Target, a bacterial PD(D/E)XK endonuclease domain-containing protein: MGLTGEYAVASELCKRGYYAQLTLGNHKKTDLIVEYPLTESERRLFRVSVKSKTGRTWPKVTGIWEKGDLLVFVDFHKKLDDERPDFYVLNVKAWKKVARALQKTKNNGAKIDTTNTLHWEGWYGCSVGVEDVKHCKDSWPNERLRARRHKSRQLD

Starting nanobody, numbered sequentially along the chain: QVKLEESGGGLVQAGGSLRLSCAASERTYGPGAFAWFRQAPGAEREFVAVIDDFFEFEYYADSVKGRFTISRDNAKVTVYLQMNNLKREDTAVYFCAVQRRVRTVNRPPNYDYWGQGTQVTVSS

This is the structural model for those sequences.
């Protein structure tokens, strides 16, 4: 399911005009690279981490810390094959807020390190639920607002 | 359709400062980039600075690095250009522009909406 989520995220980013490519899995938690074009000969690369779930929570989530990093949660829970997953899109600023909120809610002495990852004795990373990130649903860059329904004198 | 309106231009002595503002007529969700360009008399329109709020990213032309700062308010309605240590060669009409789909940031044809411009004149 992890690879499925990575392709789904790449598709959404490419649709919005970004070059998004899957990494070869050589390192770490970076699942995609986004190329941000600056000039003909200059571009900036940003890292994207993708977490997918088919159950109720995303387990053992670690943070993002460098400007431009994205963390995208993909929810396949109770989705039929003809349904799209739900996406929750966070930059570093948004993840910091979620991590701080989780730290307070856990009330277990969890600390947040320089990667914005919750940890405590014998445990690194945290469980994330939809409720923790629902405010970031579909928060893609360049997202257009859903058009207001066009009202007319005739009823639909 | 987005309408952009610049303000804050004027006459300033060399070494002085100005702050330009660009107000958007409507809130756009997750715009790719907001940029400032300028056009001096007899010259082509040139890139000054760009901000992408989502990636928390700013980029500047070499000629203005360290002197100019692009920023955006929390409501993402207004983009600013703080211009410090102004020089005579900064004299130009300054335009704000919006790129709704990310493309190379220094090319005027890649921008979808433009303001009408505000004049900045730096006297020696």

All structures and binding outcomes here are predicted from computed models, not measured.

## Trial 1

After Gly30→Arg, Phe57→Leu and Asn106→Thr, the binder is predicted to hold the target more tightly than the starting design does. In CDR2, Leu57 keeps the phenylalanine's contacts with target Tyr36, Arg44 and Phe46 but loses Leu38. In CDR3, Thr106 trades contact with target Thr39 for hydrogen bonds to the Leu38 backbone. In CDR1, Arg30 only grazes the target loop around Asn142, losing the glycine's backbone bond. No replacement can be credited alone, and all three enter the parent, the design on which later trials build.

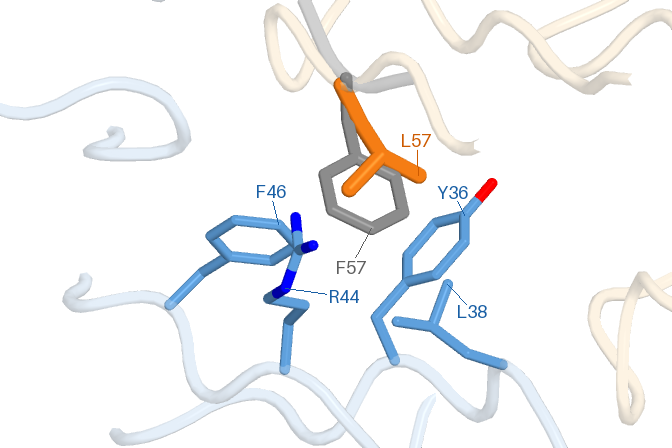
Phe57→Leu (old side chain gray, new orange) with target Tyr36, Leu38, Arg44 and Phe46 (blue). Dashes in these pictures mark polar contacts in a single prediction; the discussion ignores those that don't recur across predictions.

## Trial 2

According to the prediction, the variant with Arg27→Lys, Phe55→Tyr and Tyr59→Glu binds far worse than the parent. Tyr55 loses target Tyr18, Leu70 and the backbone bond to Gly68; its hydroxyl may suit this largely hydrophobic pocket poorly. Glu59 forms a salt bridge with target Arg44 but gives up the tyrosine's contacts with Thr39 and Glu42. Position 27 stays off the interface. The parent stands.

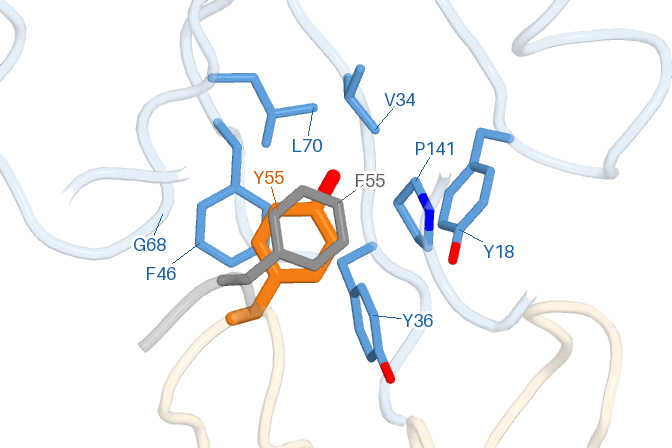
Phe55→Tyr with target Tyr18, Tyr36, Phe46, Gly68 and Leu70.

## Trial 3

Tyr59→Arg, Arg100→Leu and Thr104→Leu probably make a far worse binder. The pose shifts, with Leu104 leaving target Thr39 for Gly17, Tyr19 and Pro37. Arg59 pairs with target Glu42 but lacks the ring's contacts with Leu38 and Thr39, and Leu100 loses target Leu145. The new charge pair apparently cannot offset the disturbed packing, and nothing is kept.

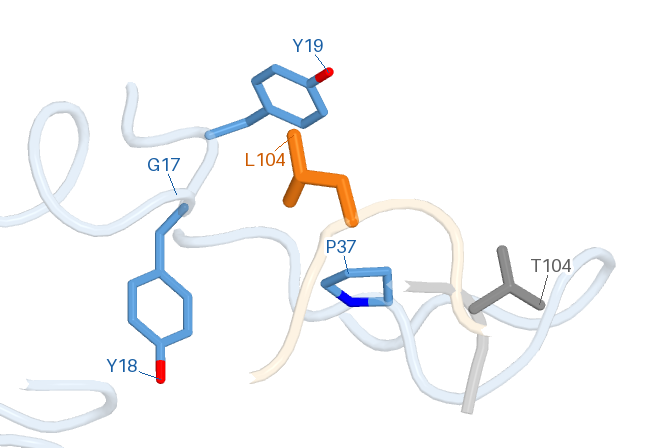
Thr104→Leu, with the old binder laid onto the new pose, beside target Gly17, Tyr18, Tyr19 and Pro37.

## Trial 4

After Arg30→Leu, Gly32→Tyr and Phe54→Pro, the binder is expected to hold on more loosely than the parent does. Leu30 reaches target Leu145, and Tyr32 turns a faint contact with Asn142 into packing and a backbone bond. Pro54 exchanges target Val89 for Trp140, while binder Asp53 loses its salt bridge to target Lys93. These mixed changes do not clearly explain the decline. The parent stays.

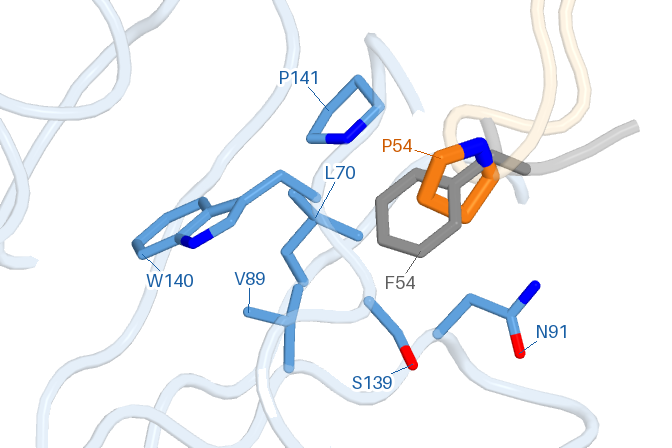
Phe54→Pro with target Leu70, Val89, Asn91, Trp140 and Pro141.

## Trial 5

The Tyr29→Trp, Phe55→Ile and Leu57→Gln variant is predicted to bind much as the parent does. Ile55 retains target Tyr18, Tyr36, Phe46, Leu70 and the Gly68 backbone bond, suggesting that this pocket accepts a nonpolar side chain without a ring. Gln57 loses target Tyr36 but hydrogen-bonds to Arg44. Trp29 keeps target Arg144 while losing Glu143 and Leu145. None is carried forward.

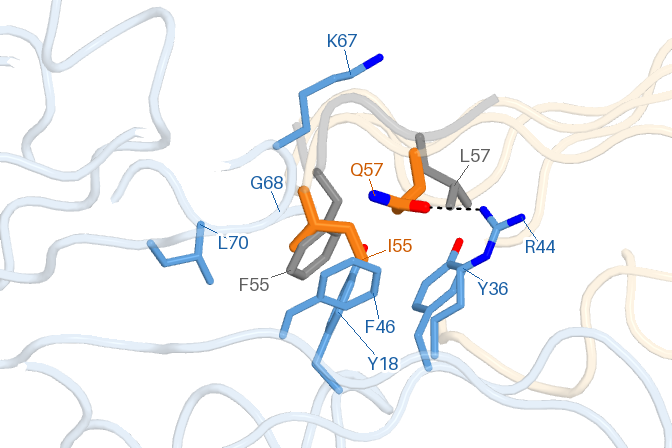
Phe55→Ile and Leu57→Gln with target Tyr18, Tyr36, Arg44, Phe46 and Leu70.

## Trial 6

Asp52→Gly, Glu56→Asn and Thr104→Leu probably give a far worse binder. The modelled placement is too uncertain to assign new contacts. In the parent, Asp52 hydrogen-bonds to target Tyr36, Glu56 lies against Lys67 and Lys93, and Thr104 meets Thr39. Removing the aspartate's bond and the acid beside those lysines could contribute, but the cause is unresolved. The parent remains.

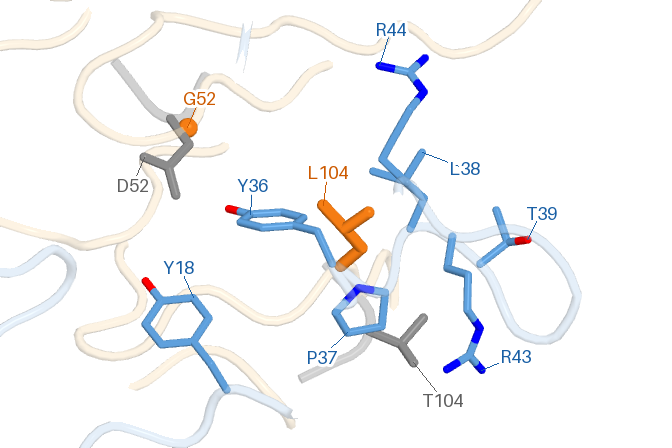
Thr104→Leu and Asp52→Gly, with the variant laid onto the parent's pose, beside target Tyr36, Pro37, Leu38 and Thr39.

## Trial 7

After Val102→Pro, the modelled binder grips the target more tightly than the parent does. The valine touches target Tyr18 and Pro37, whereas the proline rests against Gly17 and Tyr18. Binder Arg100 gains a backbone bond to target Asn142, although binder Val105 loses its bond to Pro37. The compact ring may fit close to the target's glycine while steadying CDR3. Pro102 joins the parent.

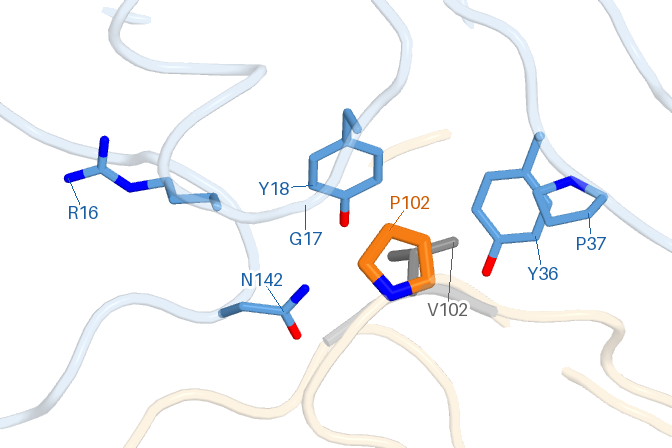
Val102→Pro with target Gly17, Tyr18, Pro37 and Asn142.

## Trial 8

According to the prediction, Thr104→Val binds about as well as the parent. Both residues are small and branched, and both sit against target Thr39, so the hydroxyl appears dispensable. Threonine stays.

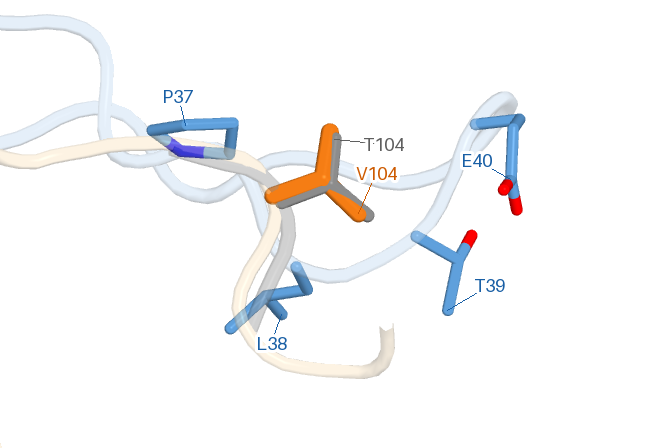
Thr104→Val with target Pro37, Leu38, Thr39 and Glu40.

## Trial 9

Tyr29→Leu, Ala33→Thr and Thr104→Val are probably neutral together. Leu29 loses the tyrosine's contacts with target Asn142, Glu143 and Arg144, while Thr33 turns a marginal contact with Tyr36 into a hydrogen bond. Val104 touches target Thr39 and Glu40. Gains and losses may cancel, or each may matter little. The parent is unchanged.

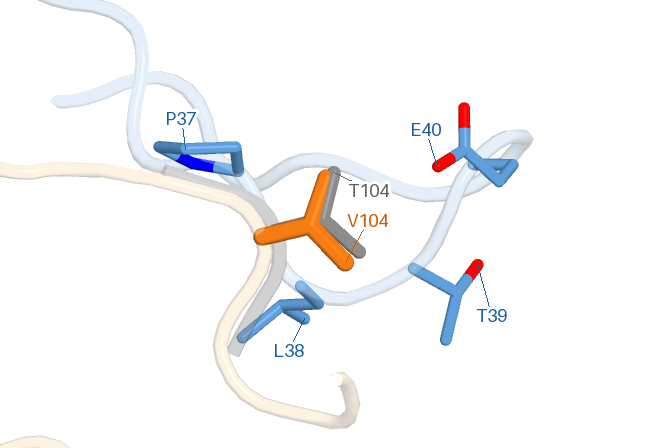
Thr104→Val beside the target stretch from Pro37 to Glu40.

## Trial 10

After Asp53→Asn, Leu57→Arg and Thr104→Asp, the binder is predicted to hold on far more loosely than the parent does. Asn53 loses the salt bridge to target Lys93. Arg57 adds hydrogen bonds but gives up target Leu38 and Phe46, and Asp104 brings negative charge close to target Glu40. Poorer charge matching plausibly outweighs the new bonds. All are discarded.

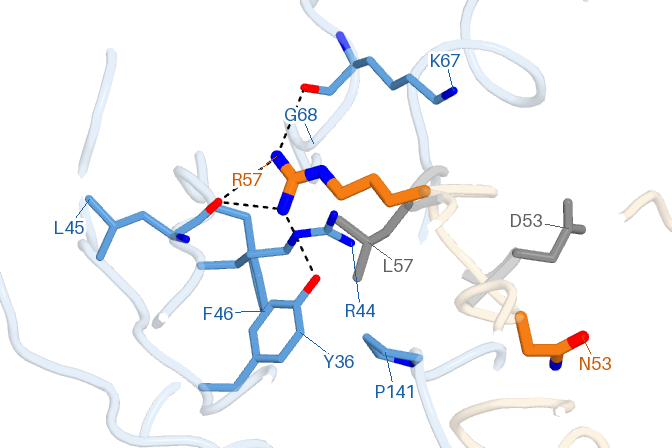
Leu57→Arg and Asp53→Asn with target Tyr36, Arg44, Phe46, Lys67 and Pro141.

## Trial 11

The Pro31→Leu, Gly32→Asp and Phe54→Thr variant is predicted to bind better than the parent. Where the glycine only skims target Asn142, Asp32 hydrogen-bonds to it and lies against Pro141. Thr54 loses target Val89 but preserves Leu70, Pro141 and the backbone bond to Asn91. Leu31 remains peripheral, and binder Arg30 now bonds to the backbone of target Ser139. A closer fit of CDR1 to this loop may explain the gain, though no replacement is isolated. All three pass into the parent.

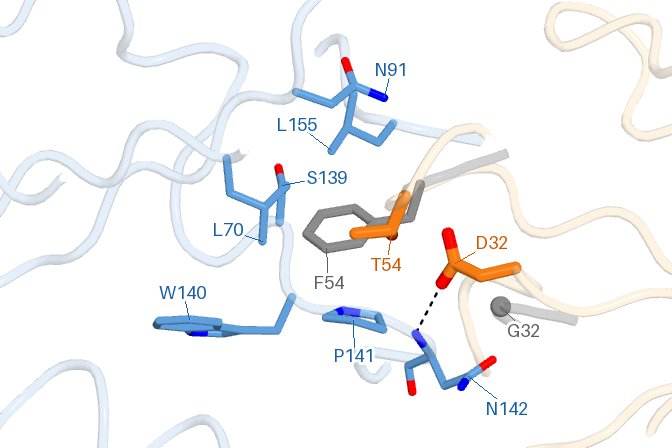
Phe54→Thr and Gly32→Asp with target Leu70, Asn91, Pro141 and Asn142.

## Trial 12

Arg30→Leu probably yields a worse binder. The arginine bonds to the backbone of target Ser139 and Trp140, and its main chain pairs with Asn142 and Glu143. Leucine makes no lasting contact, and neighboring CDR1 contacts fall away too. A long hydrogen-bond donor seems to help fasten the loops together. Arg30 stays.

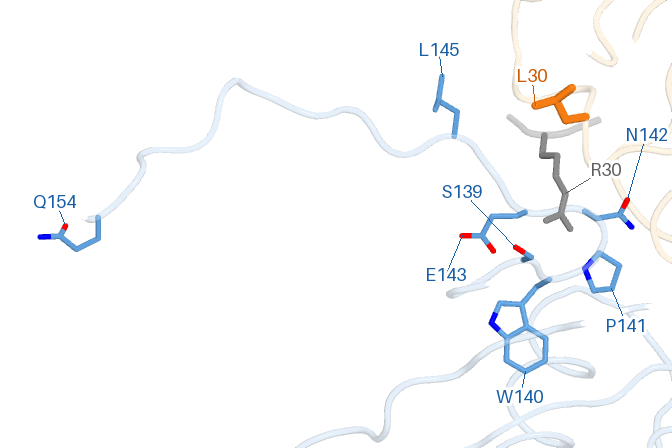
Arg30→Leu with target Ser139, Trp140, Asn142 and Glu143.

## Trial 13

After Pro102→Leu, the binder is expected to hold on far more loosely than the parent does. Leucine keeps target Tyr18 and Pro37 but trades Gly17 for Tyr36, and binder Arg30 and Arg100 lose their backbone bonds to target Asn142. As with valine, a less constrained residue may position CDR3 less well, and leucine adds bulk. Proline is retained.

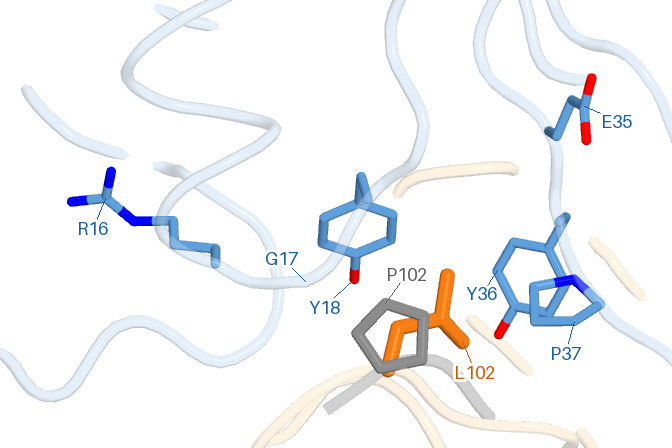
Pro102→Leu with target Gly17, Tyr18, Tyr36 and Pro37.

## Trial 14

According to the prediction, the Phe55→Tyr, Thr104→His and Arg107→Gln variant binds far worse than the parent. Tyr55 keeps the pocket contacts this time, His104 spreads from target Thr39 across Pro37 to Glu40, and Gln107 loses a faint contact with Glu40. Binder Thr28 and Arg30 lose bonds to target Leu145 and Ser139, respectively. The contacts do not readily explain so large a drop, though a buried hydroxyl or extra bulk could contribute. Nothing is kept.

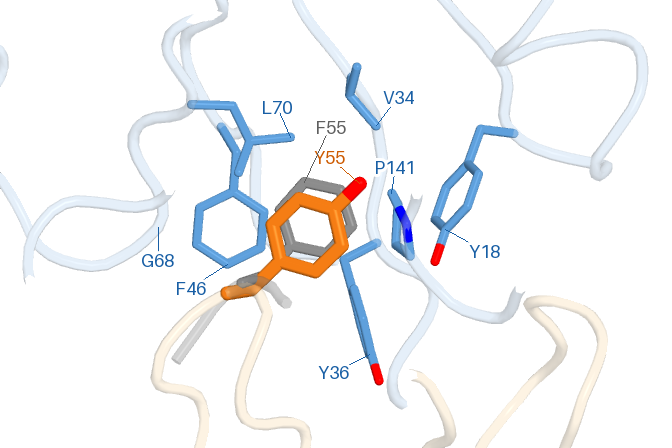
Phe55→Tyr with target Tyr18, Val34, Tyr36, Phe46 and Leu70.

## Trial 15

Leu31→Arg, Pro102→Ser and Thr106→Leu probably make a far worse binder. Arg31, unlike the peripheral leucine, forms a salt bridge with target Glu143 and bonds to Trp140 and Asn142, but binder residues 28 to 30 lose contacts. Ser102 keeps target Gly17 and Tyr18, loses Pro37 and bonds to the Arg16 backbone. Leu106 firms up a slight contact with target Thr39. A rearranged CDR1 and a floppier CDR3 may both be costly. The parent stands.

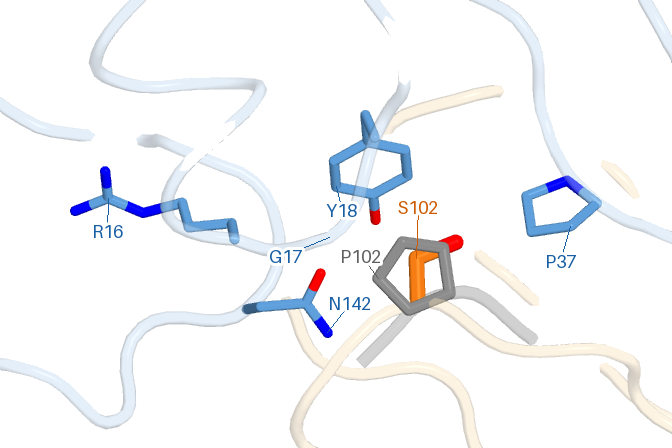
Pro102→Ser with target Arg16, Gly17, Tyr18 and Pro37.

## What the predictions favor

The best design comes from trial 11 and is predicted to bind far better than the start, with a confidently modelled interface. It carries Gly30→Arg, Pro31→Leu, Gly32→Asp, Phe54→Thr, Phe57→Leu, Val102→Pro and Asn106→Thr.

Final sequence: QVKLEESGGGLVQAGGSLRLSCAASERTYRLDAFAWFRQAPGAEREFVAVIDDTFELEYYADSVKGRFTISRDNAKVTVYLQMNNLKREDTAVYFCAVQRRPRTVTRPPNYDYWGQGTQVTVSS

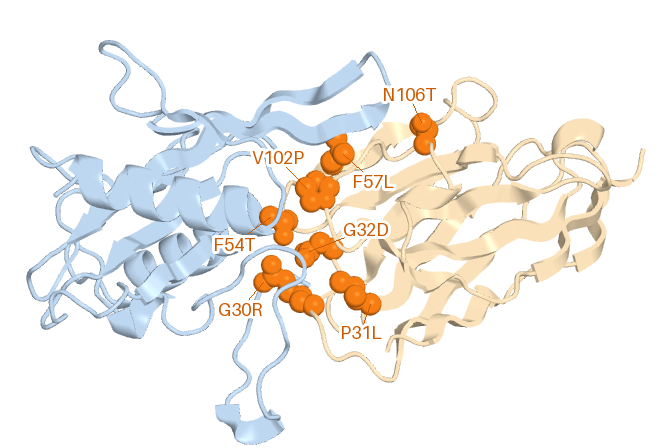
The final complex, with the target pale blue, the binder pale orange and side chains that differ from the start as orange spheres.

The predictions favor a nonpolar residue at binder position 55, phenylalanine or possibly isoleucine, in the pocket lined by target Tyr18, Tyr36, Phe46 and Leu70. Around it, binder Asp52 bonds to target Tyr36, Leu57 covers Phe46, and Tyr59 spans Leu38 and Glu42. Position 54 can be as small as threonine.

Along the target loop from Ser139 to Leu145, the models favor hydrogen bonds from binder Arg30 and, less certainly, Asp32. In CDR3 they favor proline at 102 against target Gly17 and Tyr18, and threonine or valine at 104 against Thr39, next to binder Val105's backbone bond with target Leu38.

Leucine at binder position 30 or 102 is predicted to weaken binding on its own. Tyrosine at 55, charge at 59, bulk or negative charge at 104, and loss of the acids at 52, 53 or 56 also look best avoided, though each is tested only alongside other replacements.